Sequence edits in a minibinder against Segeticoccus rhizosphaerae cysteine dioxygenase

Target cysteine dioxygenase: MTTLTGRTPGVDHFSGAQLLRTLHLFGSDPELPELLDLRADRRQRRELVETPYLQVWLVSWPVGAGSGWHDHRGAHGAHLVVRGELTEHSWFGGVHEERLGHEGRAFGGSHVHELVNAGHRVALSLHASAPARGVSRYVLRDGRLESVESLEPLIRRG

Starting 63-residue binder: MSSLIEAILILFDGFKDMSSDKTYKKYDKKLKKFKKEKKGTKKSLKILKKLFNDMAEDIAKEK

Co-folded model of the target and the binder:
Amino acid sequence: MTTLTGRTPGVDHFSGAQLLRTLHLFGSDPELPELLDLRADRRQRRELVETPYLQVWLVSWPVGAGSGWHDHRGAHGAHLVVRGELTEHSWFGGVHEERLGHEGRAFGGSHVHELVNAGHRVALSLHASAPARGVSRYVLRDGRLESVESLEPLIRRG
Amino acid sequence: MSSLIEAILILFDGFKDMSSDKTYKKYDKKLKKFKKEKKGTKKSLKILKKLFNDMAEDIAKEK
Repeated sequence: MTTLTGRTPGVDHFSGAQLLRTLHLFGSDPELPELLDLRADRRQRRELVETPYLQVWLVSWPVGAGSGWHDHRGAHGAHLVVRGELTEHSWFGGVHEERLGHEGRAFGGSHVHELVNAGHRVALSLHASAPARGVSRYVLRDGRLESVESLEPLIRRG
Repeated sequence: MSSLIEAILILFDGFKDMSSDKTYKKYDKKLKKFKKEKKGTKKSLKILKKLFNDMAEDIAKEK
């Protein structure tokens, strides 16, 4: 629907590096952790910017919490751990694991990953996506990522 | 300048090529006024979230 307008909103106007830099600036605000209940037993999230062109949000991760496998439907992105630690599993022809420090990471539109708090305390992280296209979700089966949407037509009927 | 304000200015700059000059200037003025007022982080984020939503709506109308 929007491909005929010429420019893809968000993608050409926010680089991964710009997104990551803004996350570092947000993350240096000492009041930021007060926006969420870090004692909650479920993941919490709070939108800081929410437009079709750019989304920025804050997430808390109890020990063991995970996002599940997802992509960003071609959007650029970045994430930054503010407190604690997160493990990222990324897909490039197989699963690759990386422990995320506090330097953050920008990623391109083809990135498929999941984040998990495999640490020993609650984690806090910032995320950005440009444009805001939501996510497609996947499950890992027999060494392959399978789209949940390809399975959902059967589930949706129930 | 606080880190929050600096983050917002970087994000705002990213909207420049999406919007008309009129729209960009409208929100640039609102941001300059916002920068002059001291607010806590929670109140500031509420105001800035609305400002970005309003700007996005104006940009969508131009498309």

The site combines a helical face of the target (Arg21, Thr22, Leu25, Phe26, Glu31, Leu35), a strand running from Arg46 to Thr51, nearby Leu54, and loops bearing His13, Phe14 and Tyr53. Binder helix 1 lays Ala7, Ile10, Leu11, Phe15 and Met18 across the helical face and the loops. Binder helix 3 meets target Asp29 and Glu31 through Thr41, follows the strand, and reaches target Tyr53 through Ala56 and Ile59.

Every structure and effect described here comes from computer prediction of the interface, not from measurement. Each variant is made from and compared with the parent sequence, the best design up to that point, which is initially the starting binder.

E6W scores far below the parent sequence. Both glutamate and tryptophan rest against target Leu25, so the large ring finds no new partner. Elsewhere, binder Ile10 loses target Thr22, while binder Asp17 gains a salt bridge to target Arg7. The added bulk may shift helix 1 on the target.

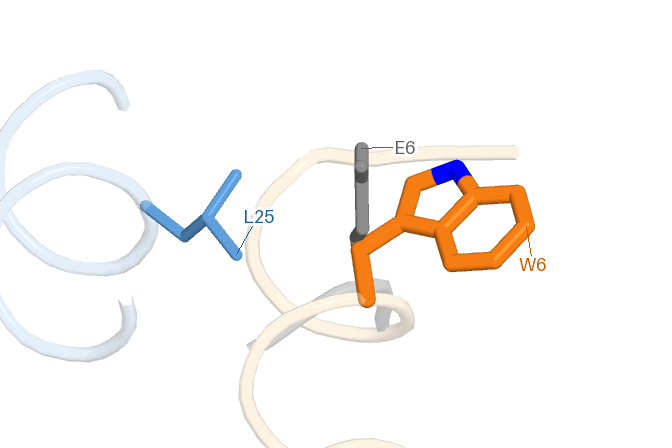
E6W beside target Leu25, with the old side chain in gray, the new one in orange and the target in blue. In every panel, a dashed line is a polar contact in that particular model; a bond that most other predictions lack is treated as absent in the text.

S3T/I10M is strongly disfavored by the calculation. In the parent sequence, Ser3 hydrogen bonds to target Ser28 and the backbone of target Leu25, and Ile10 lies against target Arg21 and Thr22. The variant cannot be placed reliably on the target. An extra methyl at position 3 or a longer, more flexible chain at position 10 could disturb these contacts, but the effects cannot be separated.

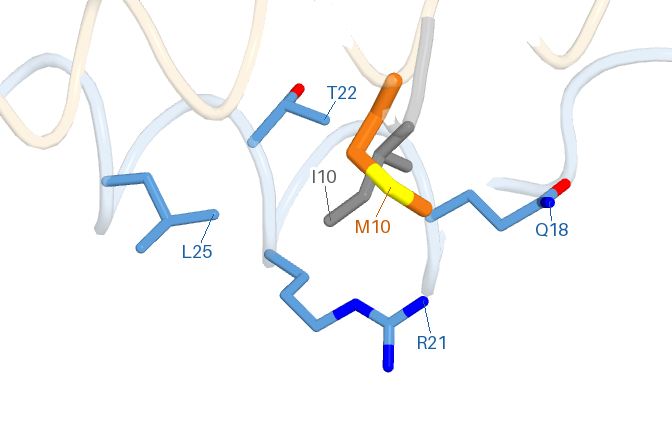
I10M with target Gln18, Arg21, Thr22 and Leu25, the variant overlaid on the earlier design's pose.

With I10Q/F15L, the modelled interaction gets much weaker, and the binder's placement is uncertain. Glutamine makes position 10 polar, while leucine removes the ring that meets target Phe14, Tyr53 and Leu54. Either edit could cost hydrophobic packing.

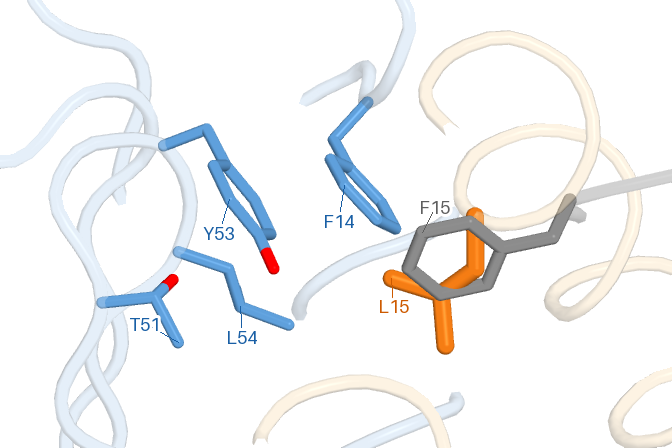
F15L with target Phe14, Thr51, Tyr53 and Leu54.

F52L is predicted to weaken binding greatly. Leucine still touches target Val49, but binder Ile10 loses target Thr22, binder Leu11 loses target Phe26, and binder Thr41 loses its hydrogen bond to target Asp29. These scattered losses suggest that the larger ring helps hold both helices in position.

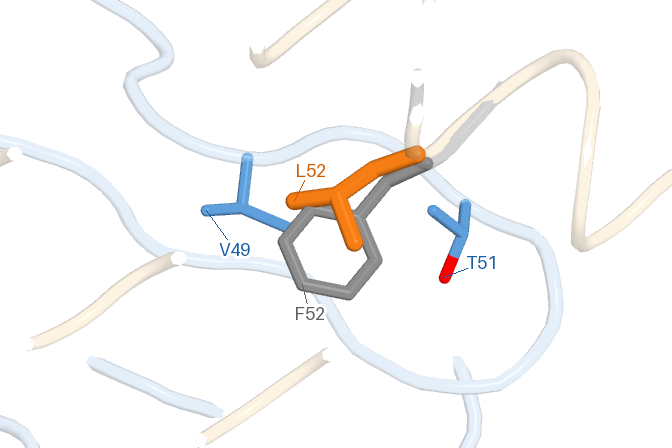
F52L with target Val49 and Thr51.

I59F scores far below the parent sequence. Binder Ile59 sits against target Tyr53, whereas the variant gives no dependable model of the complex. Although aromatic rings often pair well, a phenylalanine may be too large for this spot.

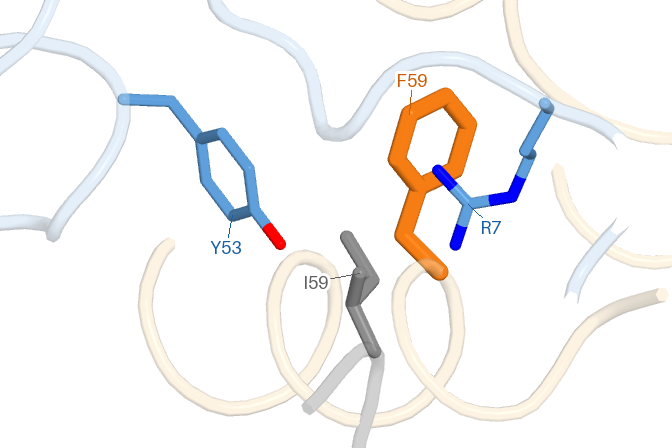
I59F with target Arg7 and Tyr53.

L11P/F15H is predicted to be very harmful. The original side chains together cover target Phe14, Thr22, Phe26, Tyr53 and Leu54, and the variant's contacts cannot be assigned with confidence. Proline tends to break a helix, and histidine brings polarity to a largely hydrophobic patch, so either may be responsible.

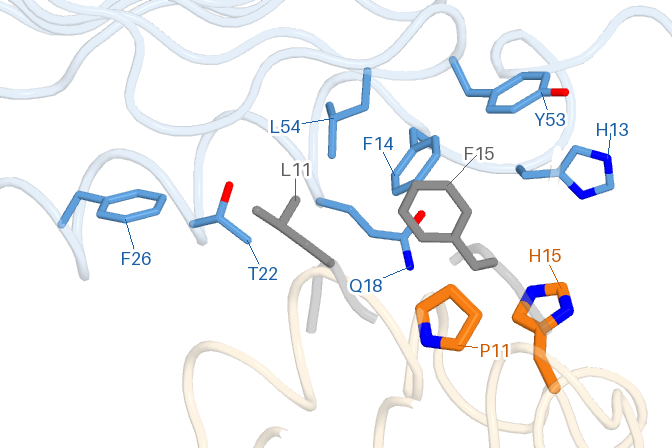
L11P/F15H with target His13, Phe14, Gln18, Thr22, Phe26, Tyr53 and Leu54, the variant overlaid on the earlier design's pose.

A56V is strongly disfavored. Valine keeps alanine's contacts with target Thr51 and Tyr53 and also reaches target Pro52, so lost contacts do not explain the result. A branched side chain may crowd this close approach, and valine is also a poorer helix former than alanine.

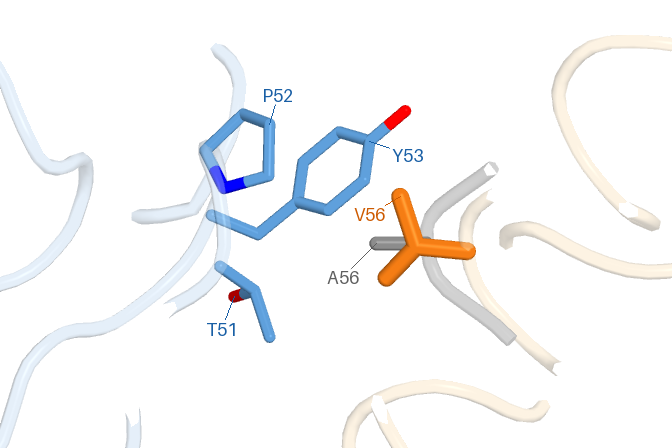
A56V with target Thr51, Pro52 and Tyr53.

I59L scores below the parent sequence. Both isomers touch target Tyr53, and the contacts offer no explanation. Taken with I59F, the result suggests that the shape of isoleucine matters here in addition to its hydrophobicity.

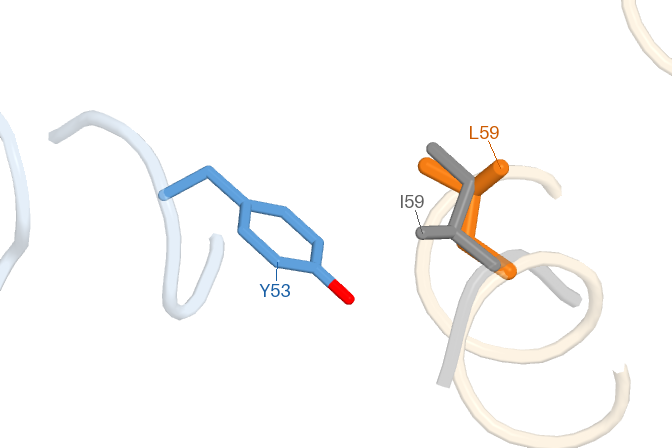
I59L with target Tyr53.

F52L/A60G makes the modelled interaction much weaker. Position 52 stays on target Val49, and position 60 only grazes target Tyr53 as either residue. Binder Phe15 gains target Thr51, but binder Ile10 and Leu45 lose target Thr22 and Leu48, respectively. F52L is strongly disfavored alone, and adding a glycine, which tends to loosen helices, does not rescue it.

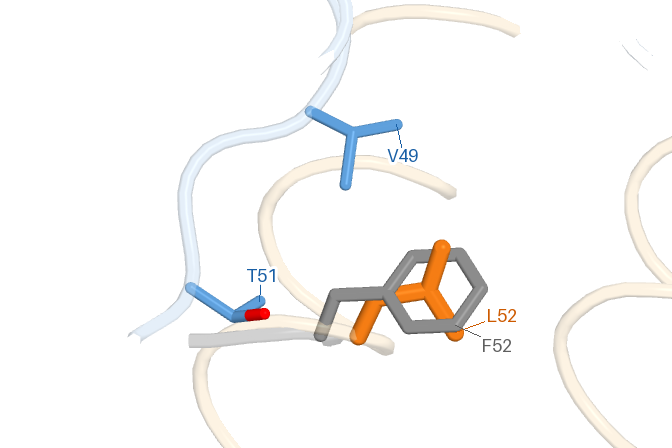
The F52L edit of F52L/A60G, with target Val49 and Thr51.

I10A/D17S scores far below the parent sequence. Alanine gives up isoleucine's packing against target Arg21 and Thr22 and finds no stable replacement. The binder sits differently, and position 17, previously just brushing target His13, now hydrogen bonds to the backbone of target Val11 and Asp12. Losing Ile10 may let helix 1 move, although this variant does not isolate that edit.

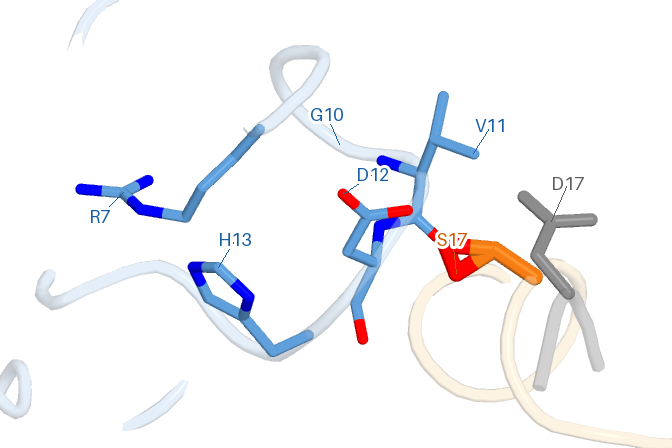
D17S with target Arg7, Gly10, Val11, Asp12 and His13.

K42E is predicted to weaken binding sharply. Binder Lys42 lies near the like charge of target Arg46, which might seem to invite a charge reversal, but it also leans on target Leu35. Glutamate makes no lasting target contact, and binder Thr41 loses its packing against target Asp29. The long aliphatic stem of lysine may be worth more than the repulsion costs.

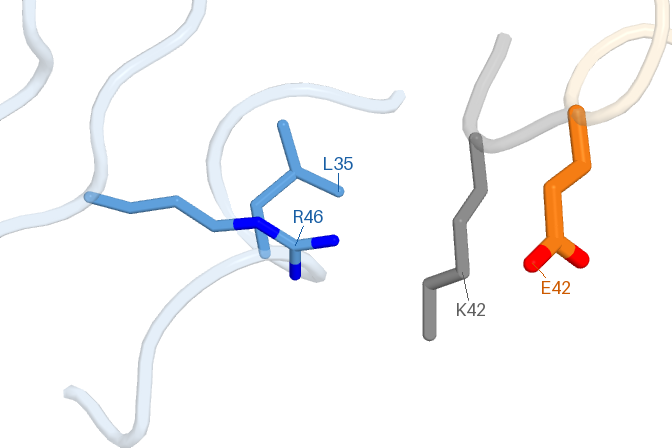
K42E with target Leu35 and Arg46.

L11I scores above the parent sequence and is carried forward. Isoleucine retains target Thr22, Phe26 and Leu54 but gives up target Phe14, and binder Ile10 loses target Thr22. The contacts alone do not account for the gain. Branching closer to the backbone may simply fit this hydrophobic patch better.

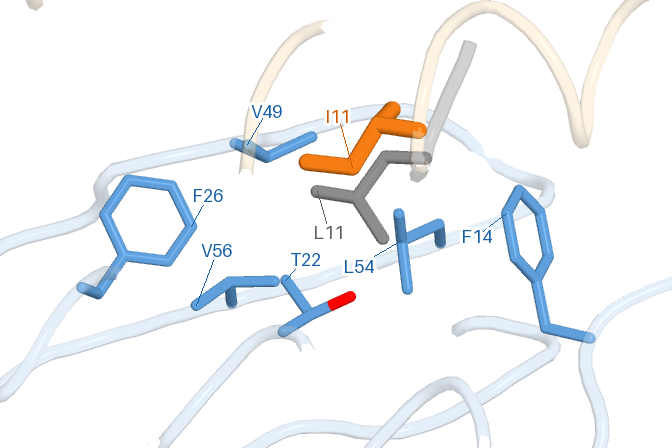
L11I with target Phe14, Thr22, Phe26, Val49, Leu54 and Val56.

D17S/L45I, added to L11I, is predicted to strengthen binding, and this variant becomes the parent sequence. Ser17 hydrogen bonds to target His13, which aspartate hardly reached. Ile45 settles against target Leu48, whereas Leu45 in the L11I design only skims target Phe26, Leu35 and Leu48. Binder Phe15, Thr41 and Lys49 gain packing with target Thr51, Leu35 and Glu47, respectively, and binder Lys42 is no longer close to target Arg46. Both helices appear better seated, but neither edit can be credited alone.

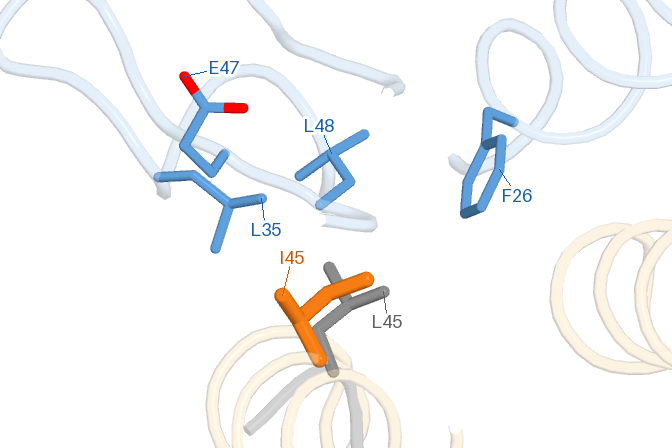
L45I with target Phe26, Leu35, Glu47 and Leu48.

F15Y is disfavored relative to this new parent sequence. The ring stays against target Phe14 and Tyr53, and a hydrogen bond to target Thr51 replaces packing there. Meanwhile, binder Lys49 loses its salt bridge to target Glu50. The new bond may not repay that loss and the cost of taking a hydroxyl out of water.

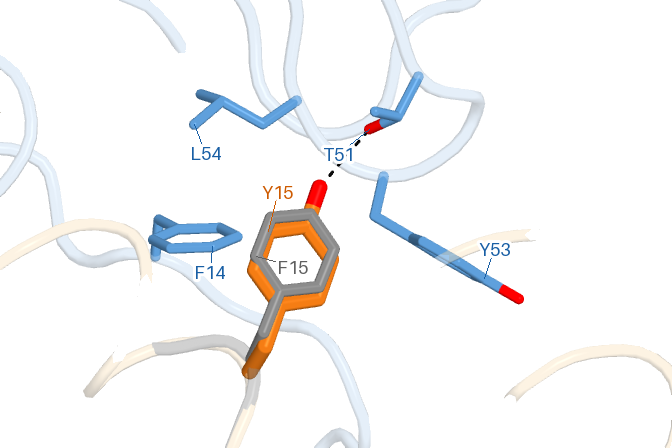
F15Y with target Phe14, Thr51, Tyr53 and Leu54.

With F52H, the modelled interaction gets weaker. Binder Phe52 now makes only glancing contact with target Val49 and Thr51, whereas histidine rests on Val49. Binder Ile45 gains target Phe26, and binder Lys49 trades packing against target Leu48 for Glu50. As with F52L, the result suggests that a large nonpolar ring supports the interface in ways its direct contacts do not show.

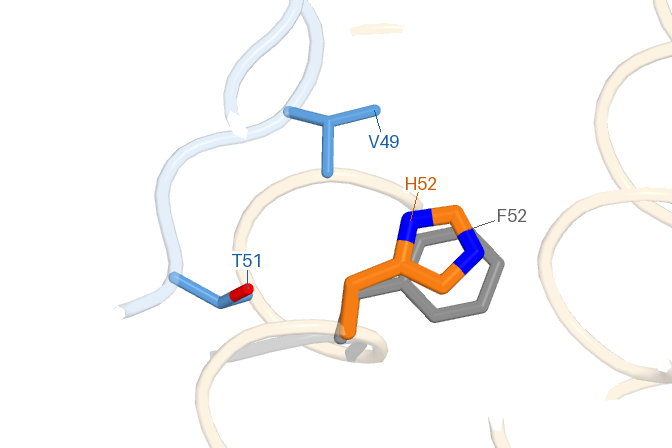
F52H with target Val49 and Thr51.

K49F scores about level with the parent sequence and is not carried forward. Lysine lies along target Glu47 and Leu48 and forms a salt bridge with target Glu50, while phenylalanine lies against target Glu47, Val49 and Glu50. Binder Phe15 and Phe52 gain target Leu54 and Val49, respectively, and binder Thr41 loses target Leu35. The new packing may offset the missing charge pair.

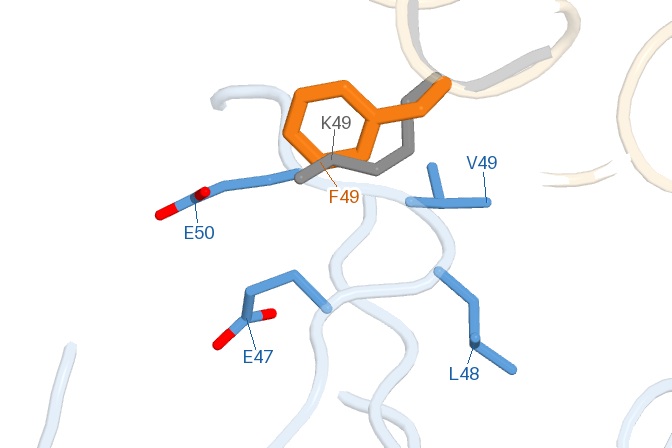
K49F with target Glu47, Leu48, Val49 and Glu50.

S3P/F15Y is predicted to be harmful. Proline touches target Leu25 and Ser28 but lacks the hydrogen bonds that Ser3 makes to the backbone of target Leu25 and Asp29. Tyr15 again bonds to target Thr51, and the salt bridge from binder Lys49 to target Glu50 again disappears. Because F15Y is disfavored alone, the contribution of proline is unclear.

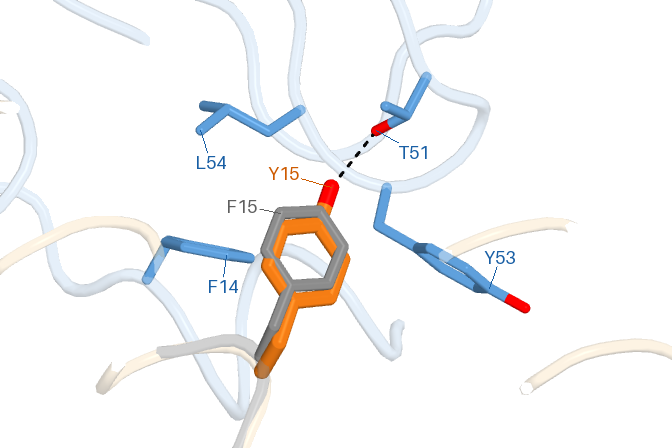
The F15Y edit of S3P/F15Y, with target Phe14, Thr51, Tyr53 and Leu54.

The best design overall carries L11I/D17S/L45I and scores above the starting binder, with a confidently predicted interface. Its sequence is: MSSLIEAILIIFDGFKSMSSDKTYKKYDKKLKKFKKEKKGTKKSIKILKKLFNDMAEDIAKEK

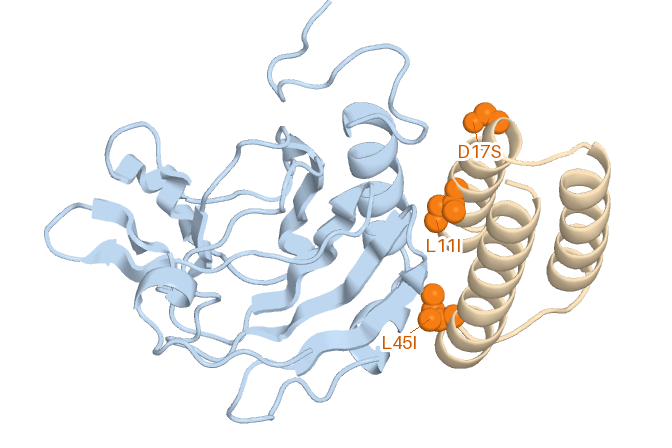
The whole final complex, with the target in pale blue, the binder in pale orange and the side chains changed by L11I/D17S/L45I as orange spheres.

On binder helix 1, the predictions favor a hydrophobic face with small hydrogen-bonding residues at its ends. Isoleucine is preferred to leucine at position 11, against target Thr22, Phe26 and Leu54, and phenylalanine to tyrosine at position 15, against target Phe14 and Tyr53. Ile10, beside target Arg21, appears worth keeping, although it is only ever replaced together with another residue. Ser3 bonds to the target backbone and Ser17 to target His13, with Ser17 favored only as part of the pair with Ile45.

On binder helix 3, the favored design has Thr41 bonding to target Asp29 and Glu31, Lys42 against target Leu35 and Ile45 against target Leu48. The calculation prefers phenylalanine at position 52, a small alanine at 56 and isoleucine at 59, the last two beside target Tyr53. Position 49 accepts either lysine or phenylalanine. The predictions argue against more bulk at positions 6, 56 and 59, a smaller or more polar residue at 52, a hydroxyl at 15 and glutamate at 42. Overall they favor closely fitted side chains, and an added contact or hydrogen bond does not by itself make a design better.